Fitting a nanobody to a greasy patch and a strand edge

This site on an ester cyclase from an unclassified Paenibacillus poses a mixed chemical problem. Its helices and loops display oily methionine, leucine and phenylalanine side chains, while a neighboring strand offers polar backbone groups and glutamates. A binder has to cover the grease while replacing the hydrogen bonds that those polar groups make with water.

The target sequence is: MQKEPMIGPSGYLSIIHMMRSGFSDIQWTVKELVAEGDLIAAHFVMKGTQDGEFLGFPPTSKKIEVKAMNFYRISNGQIIEEYGQPDMLGLLQQIGAIPKA

The starting nanobody, numbered sequentially along its chain, is: QVQLVESGGGLVQAGGSLTLSCVASGRTDSIILVGWFRQAPGKEREFVAAIIWSGGSTNYADSVKGRFTISRDDAKNTVYLQMNSLKPEETAVYYCAAVPDGWRGGSGSFWAYWGQGTQVTVSS

Here is the predicted structure of the unmutated complex.
């Protein structure tokens, strides 16, 4: 049983580490960034090649290009909250784990 | 919210079989992927098998390929793990977990929902 994730930079870094473990060449390109008060909203694209295991699926050497939208709440220069909506269905389709309709 | 409940664990002799069940409830329409993990005492949790919730692709850890089968009954919102030819080293607590569409920050993993686990003990 996995413990409750920590809030803040450690939780955010864990997600980055998961992506890099499956896609060691992964690159994040920010498309739009909006800030209001303590909230940051980001639209970005992730590109990489699956050279490692990801979500239990073995490496496929396939390339991905996946959009994501994240919200971050900042306190004292640290991310204290993050909500993300990556196109996980698209990612799984691009590595061949889900057939296209 | 999604809740996952495992069942079907127990004591079995080496070479025997067990079927585990994982019943999903709540916002099950938000689930993309369901997987089985196991954790033996003093070991790190390890991936066993996964299935796409909407049906189709499955995947297995190398150590269980050919002996374990993951499947889903759409009508019952249930994922099964059929374990055949069990070995003593497969004694562990088995967990099901789900990847939802979207995630909340601070989770540290795309596997956002976990069951409480079911004990499998394989005697020699």
């Amino acid at each position: 049983m996995q413990k409750e994730p920590m809030i803040g930079p450690s939780g955010y870094l864990s997600i980055i580490h998961m992506m890099r473990s499956g896609f060691s060449d992964i690159q994040w390109t920010v498309k739009e960034l909006v800030a209001e008060g303590d909230l940051i909203a980001a639209h970005f694209v992730m590109k990489g090649t699956q050279d490692g295991e990801f979500l239990g699926f073995p490496p496929t050497s396939k390339k991905i290009e996946v959009k994501a939208m994240n919200f971050y709440r900042i306190s004292n220069g640290q991310i204290i909250e993050e909500y993300g909506q990556p196109d996980m269905l698209g990612l799984l389709q691009q590595i061949g784990a889900i057939p296209k309709a | 919210q999604v809740q996952l409940v495992e069942s079907g664990g127990g004591l079995v002799q080496a070479g025997g079989s067990l079927t585990l069940s994982c019943v999903a409830s709540g916002r099950t329409d938000s689930i993309i992927l369901v997987g089985w993990f196991r954790q033996a005492p003093g070991k790190e949790r390890e991936f066993v098998a996964a299935i796409i919730w909407s049906g189709g692709s499955t995947n297995y850890a190398d150590s269980v390929k050919g002996r374990f089968t993951i499947s889903r009954d759409d009508a019952k919102n249930t994922v099964y793990l059929q374990m055949n030819s069990l070995k003593p080293e497969e004694t562990a607590v088995y967990y099901c977990a789900a990847v939802p569409d979207g995630w909340r920050g601070g989770s540290g993993s795309f596997w956002a929902y976990w069951g409480q686990g079911t004990q499998v003990t394989v005697s020699s």

All structures and binding changes here are computed, not measured. Each design mutates the current lead, initially this nanobody, whose binding loops are CDR1, CDR2 and CDR3.

The first design combines I52F, G102P, S107I and S109R. Binder Ile52 rests on target Ile98, the Gly102 backbone hydrogen-bonds to target Gln85, Ser107 has no steady partner, and Ser109 grazes target Ile15 and Met18. Predicted affinity declines. No reliable pose emerges, so the cause is unclear.

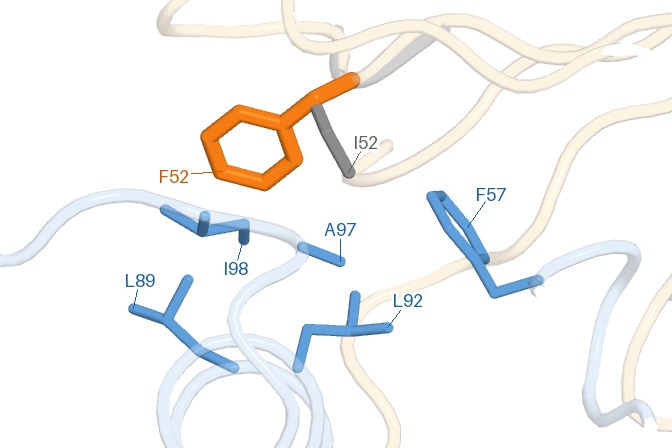
I52F is overlaid on the earlier pose near target Phe57 and Ile98, with the old side chain gray, the new one orange and target residues blue. Only one of the repeated predictions is pictured each time, with dashes for its possible hydrogen bonds; the text counts only contacts that most of the models share.

G102Y alone replaces the CDR3 glycine that bonds to target Gln85. It appears inconsequential for predicted binding and is not kept. The tyrosine only brushes target Gly84 and Gln85, suggesting that the lost bond matters little here.

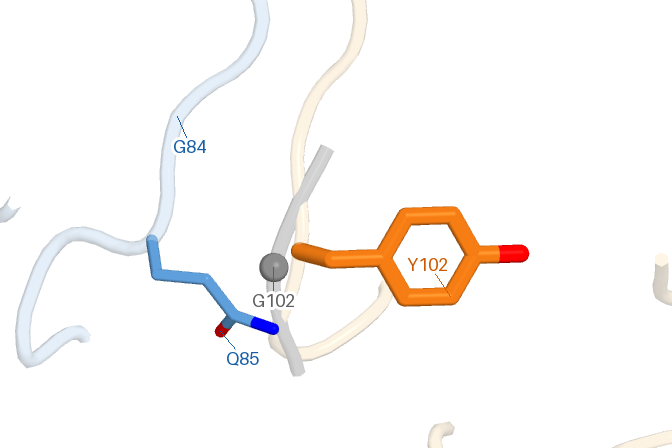
G102Y is shown beside target Gly84 and Gln85.

N59T changes a CDR2 asparagine that hydrogen-bonds to the target's Gly56 backbone and lies against its Phe57 and Pro58. Binding is expected to increase greatly, and this becomes the current lead. Threonine keeps the bond and nestles against target Gly56 and Phe57, so its compact, branched shape probably suits this loop. CDR3 also adjusts: binder Arg104 gains a backbone bond with target Gly84, while binder Gly105 loses one with target Glu82.

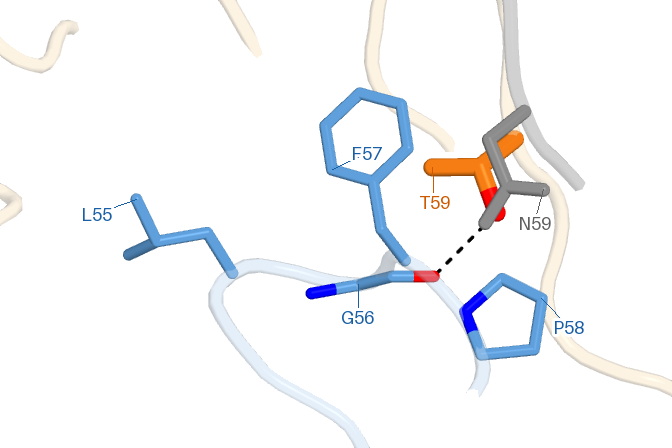
N59T is shown with target Leu55, Gly56, Phe57 and Pro58.

I32L reshapes a CDR1 side chain that sits on target Met88 and Leu92. The variant is predicted to be affinity-enhancing and becomes the current lead. Leucine holds both contacts and adds target Leu89, perhaps because branching farther from the backbone fits this oily helix better.

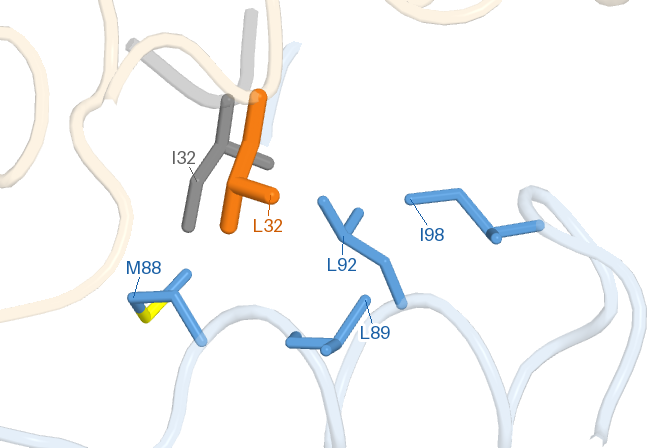
I32L is shown with target Met88, Leu89 and Leu92.

G102Y returns, now replacing a glycine that skims target Gly84, Gln85 and Pro86. Predicted affinity falls below the current lead. The tyrosine hardly reaches target Gln85, and binder Trp103 trades target Tyr83 and Gln85 for Ile15, Glu82 and a Gly84 backbone bond. This mutation's effect seems to depend on its surroundings.

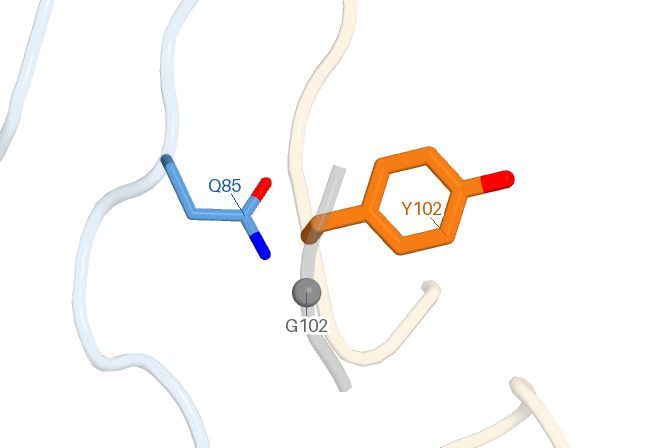
G102Y is shown beside target Gln85.

G55A adds a methyl group to a CDR2 glycine with no lasting target contact. It appears highly detrimental to predicted binding, leaving no dependable pose. Contacts do not explain this, though the loop may need a backbone shape that favors glycine.

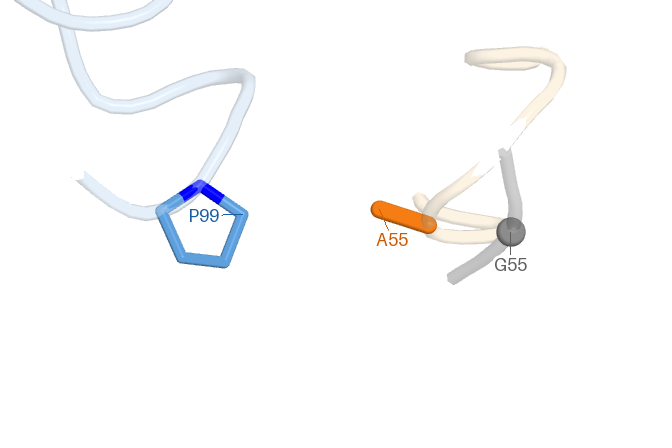
G55A is overlaid on the earlier pose near target Pro99.

T59Y replaces the threonine that bonds to target Gly56 and leans on target Phe57. Binding is expected to drop sharply. Tyrosine touches target Phe57 and Pro58 but loses the hydrogen bond, probably because its hydroxyl sits too far out. Binder Asp101 also ends up near the like-charged target Asp87.

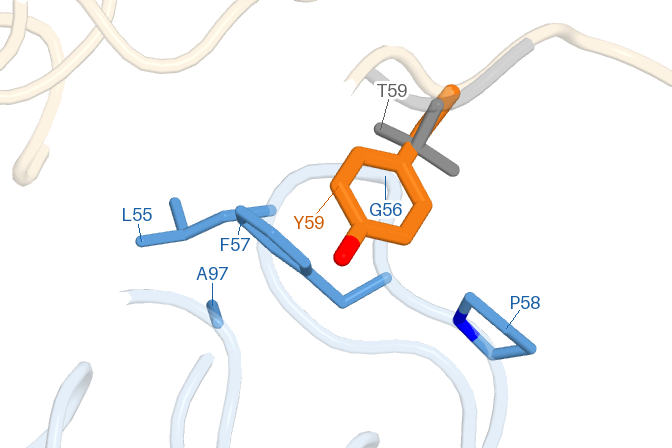
T59Y is shown with target Gly56, Phe57 and Pro58.

L32I, I52V, G102D and G106L come together. Binder Leu32 covers target Met88, Leu89 and Leu92, Ile52 meets target Phe57, Ala97 and Ile98, and both glycines skim the target strand. The variant is modelled as affinity-lowering. Ile32 loses target Leu92 and Val52 keeps only target Ile98, so thinner hydrophobic packing may contribute.

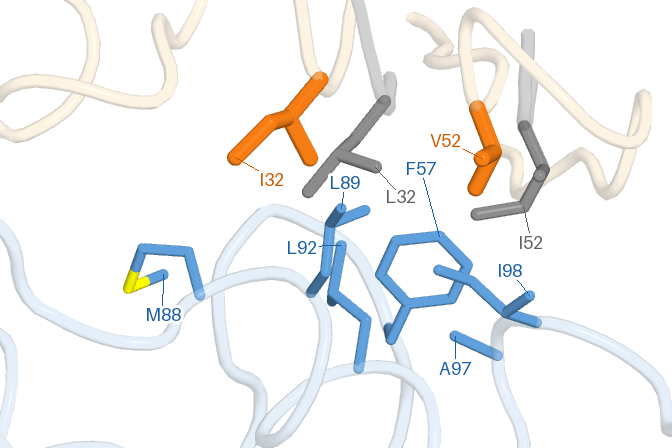
L32I and I52V are shown with target Phe57, Met88, Leu89, Leu92 and Ile98.

The next design carries L32F, T59N, S107P and G108N. Binder Leu32 and Thr59 hold the target's Met88 helix and Gly56 loop, while Ser107 and Gly108 make glancing contacts that include target Met6. Predicted affinity declines steeply. Without a trustworthy pose, no single mutation can be blamed.

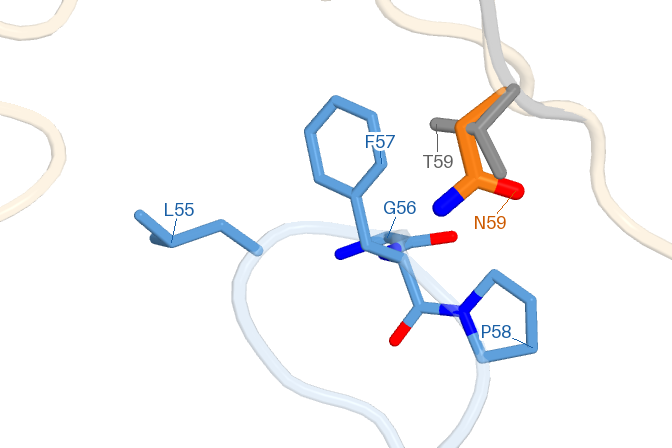
T59N is overlaid on the earlier pose near target Gly56 and Phe57.

Another design joins L32I, D101I, R104A and G106D. Binder Leu32 lies on the Met88 helix, Asp101 and Gly106 touch the target lightly, and Arg104 contacts target Ile15, bonds to target Gly84 and forms a salt bridge with target Glu82. The set appears detrimental to predicted binding. The nanobody docks differently, with its Ile101 against target Trp28, Val30 and Phe44. Losing the salt bridge while adding an oily side chain may encourage the move.

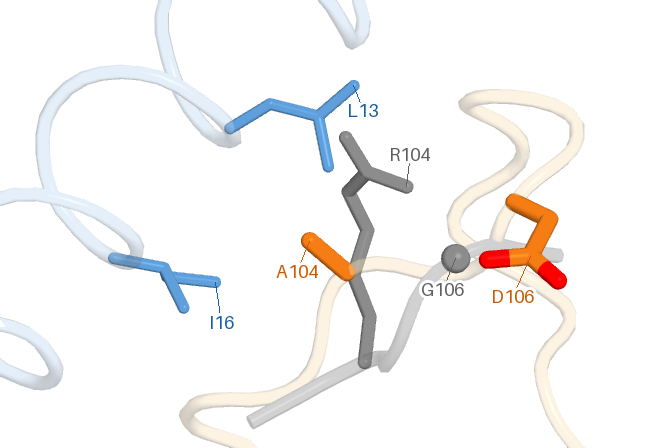
R104A and G106D are shown near target Leu13 and Ile16, with the old binder overlaid on the new pose.

G102A enlarges the glycine that skims target Gly84 through Pro86. Binding is expected to decrease. Alanine gains no contacts, and the pose shifts, taking binder Trp103 off target Tyr83, Gly84 and Gln85 and onto Pro86. The cost may lie in unsettling that neighbor.

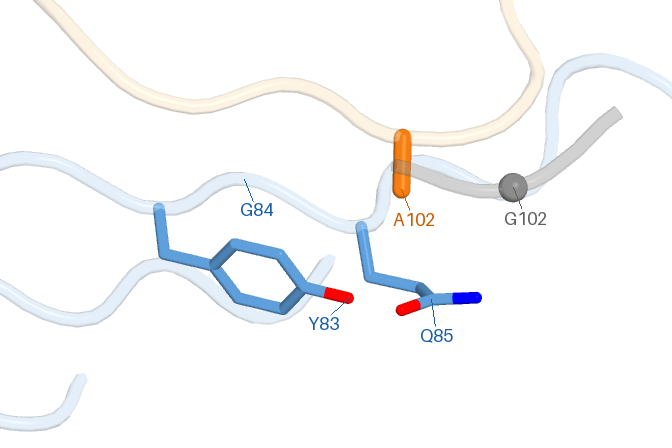
G102A is shown with target Tyr83, Gly84 and Gln85.

G105D alters a CDR3 glycine that grazes target Glu82, Tyr83 and Gly84. The variant is predicted to be strongly affinity-lowering, and its placement is uncertain. Aspartate plausibly crowds the strand or repels the target glutamate.

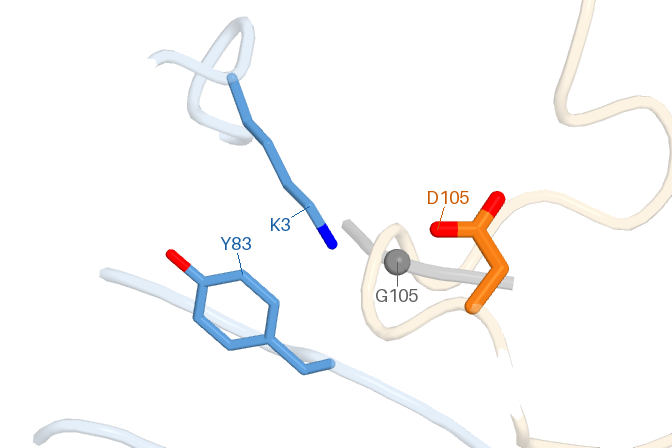
G105D is overlaid on the earlier pose near target Lys3 and Tyr83.

S57N, T59V, D101N and G106S are tried together. Binder Ser57 and Thr59 bond to the backbones of target Ala97 and Gly56, while the other two make faint contacts. Predicted affinity falls far below the current lead, with no settled pose. Valine lacks threonine's hydrogen-bonding hydroxyl, which is one possible cause.

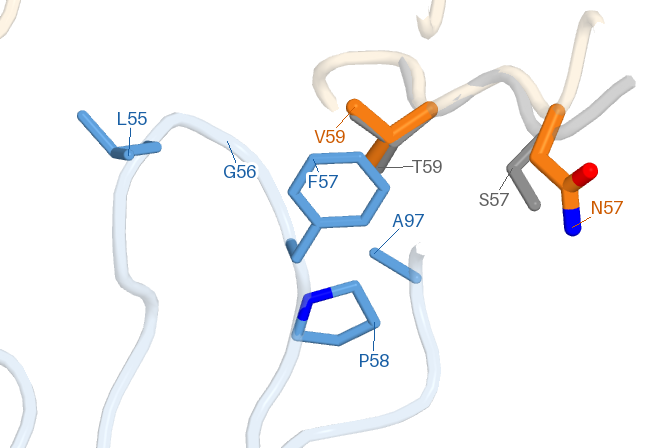
T59V and S57N are overlaid on the earlier pose near target Gly56 and Ala97.

L32V, T59V, S107I and S109M change the residues on the target's Met88 helix and Gly56 loop, plus two serines that brush target Met6, Ile15 and Met18. They appear severely detrimental to predicted binding. No convincing pose forms, and although the hydroxyl is again missing, its effect is not isolated.

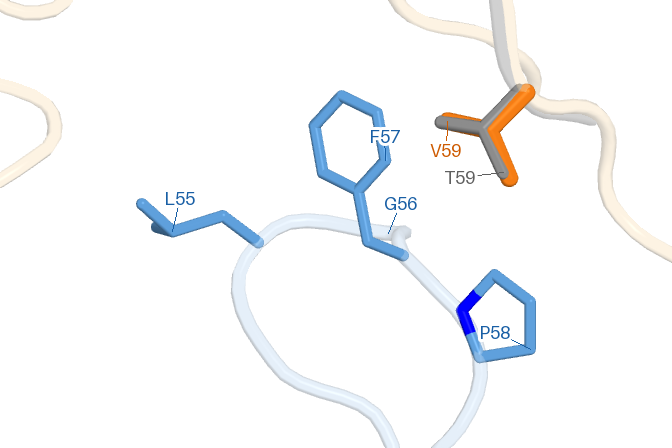
T59V is overlaid on the earlier pose near target Gly56 and Phe57.

A50M lengthens a CDR2 alanine that just reaches target Leu55. Binding is expected to decrease greatly. The nanobody cannot be placed reliably, possibly because methionine has no room here.

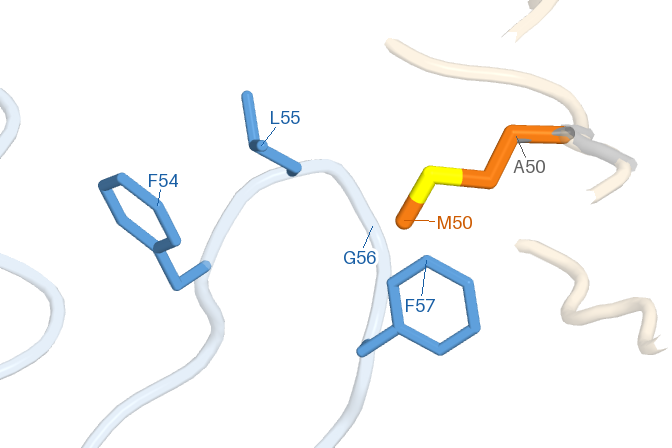
A50M is overlaid on the earlier pose near target Phe54, Leu55, Gly56 and Phe57.

L32I, G102Y, W103Y and F110Y come next. Binder Leu32 covers the target's Met88 helix, Gly102 skims the strand, and Trp103 lies on target Phe71, Tyr83, Gly84 and Gln85. Binder Phe110 sits among target Ile15, Met18, Met19, Phe54, Leu55, Pro86 and Met88. The variant is predicted to be affinity-enhancing and becomes the current lead.

Binder Tyr102 now rests on target Tyr83, and Tyr103 meets target Ile15, Glu82 and Pro86 while pairing backbones with Gly84. Binder Gly105 regains its backbone bond to target Glu82, although Arg104 loses its salt bridge. Tyr110 keeps most of the old ring's partners, and Ile32 gives up target Leu92. The adjacent tyrosines may fit the strand better as a pair, but the gain belongs to the whole set.

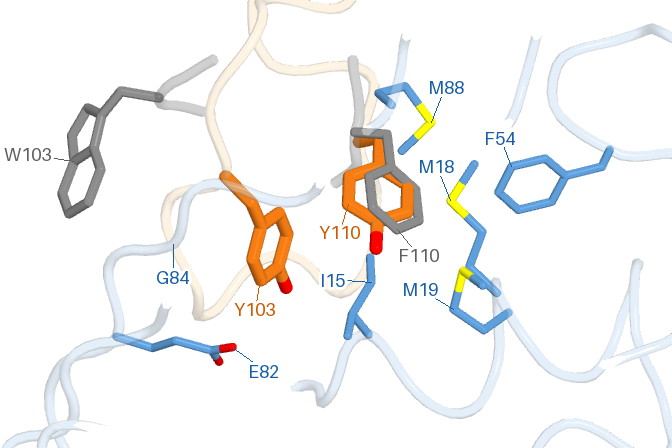
F110Y and W103Y are shown with target Ile15, Met18, Met19, Phe54, Glu82, Gly84 and Met88.

This design is the best overall, with predicted binding far better than the start. It carries N59T, G102Y, W103Y and F110Y, with position 32 back to isoleucine.

Its sequence is: QVQLVESGGGLVQAGGSLTLSCVASGRTDSIILVGWFRQAPGKEREFVAAIIWSGGSTTYADSVKGRFTISRDDAKNTVYLQMNSLKPEETAVYYCAAVPDYYRGGSGSYWAYWGQGTQVTVSS

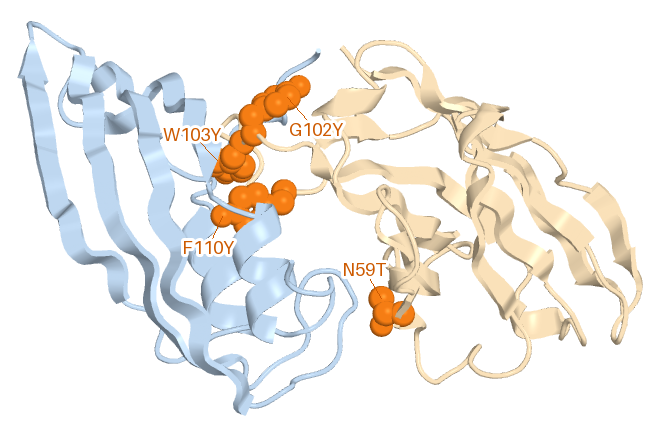
The final complex shows the target in pale blue and the binder in pale orange, with side chains that differ from the start as orange spheres.

The predictions favor a binder that covers this target's grease and hydrogen-bonds to its backbone. For cover, that means an aromatic ring at binder position 110 among the target methionines, leucine or isoleucine at 32, and hydrophobic Leu33, Ile52 and Trp111 around target Leu55, Phe57 and Ile98. Small hydroxyl side chains, binder Ser57 and especially Thr59, supply bonds to the target's loops.

Along the strand, the favored CDR3 has tyrosines at 102 and 103, with glycines at 105, 106 and 108 pairing with the backbones of target Glu82 and Leu13. The predictions argue against bulk at binder positions 50 and 59, replacing Gly55, putting an acid at 105, and enlarging 102 on its own.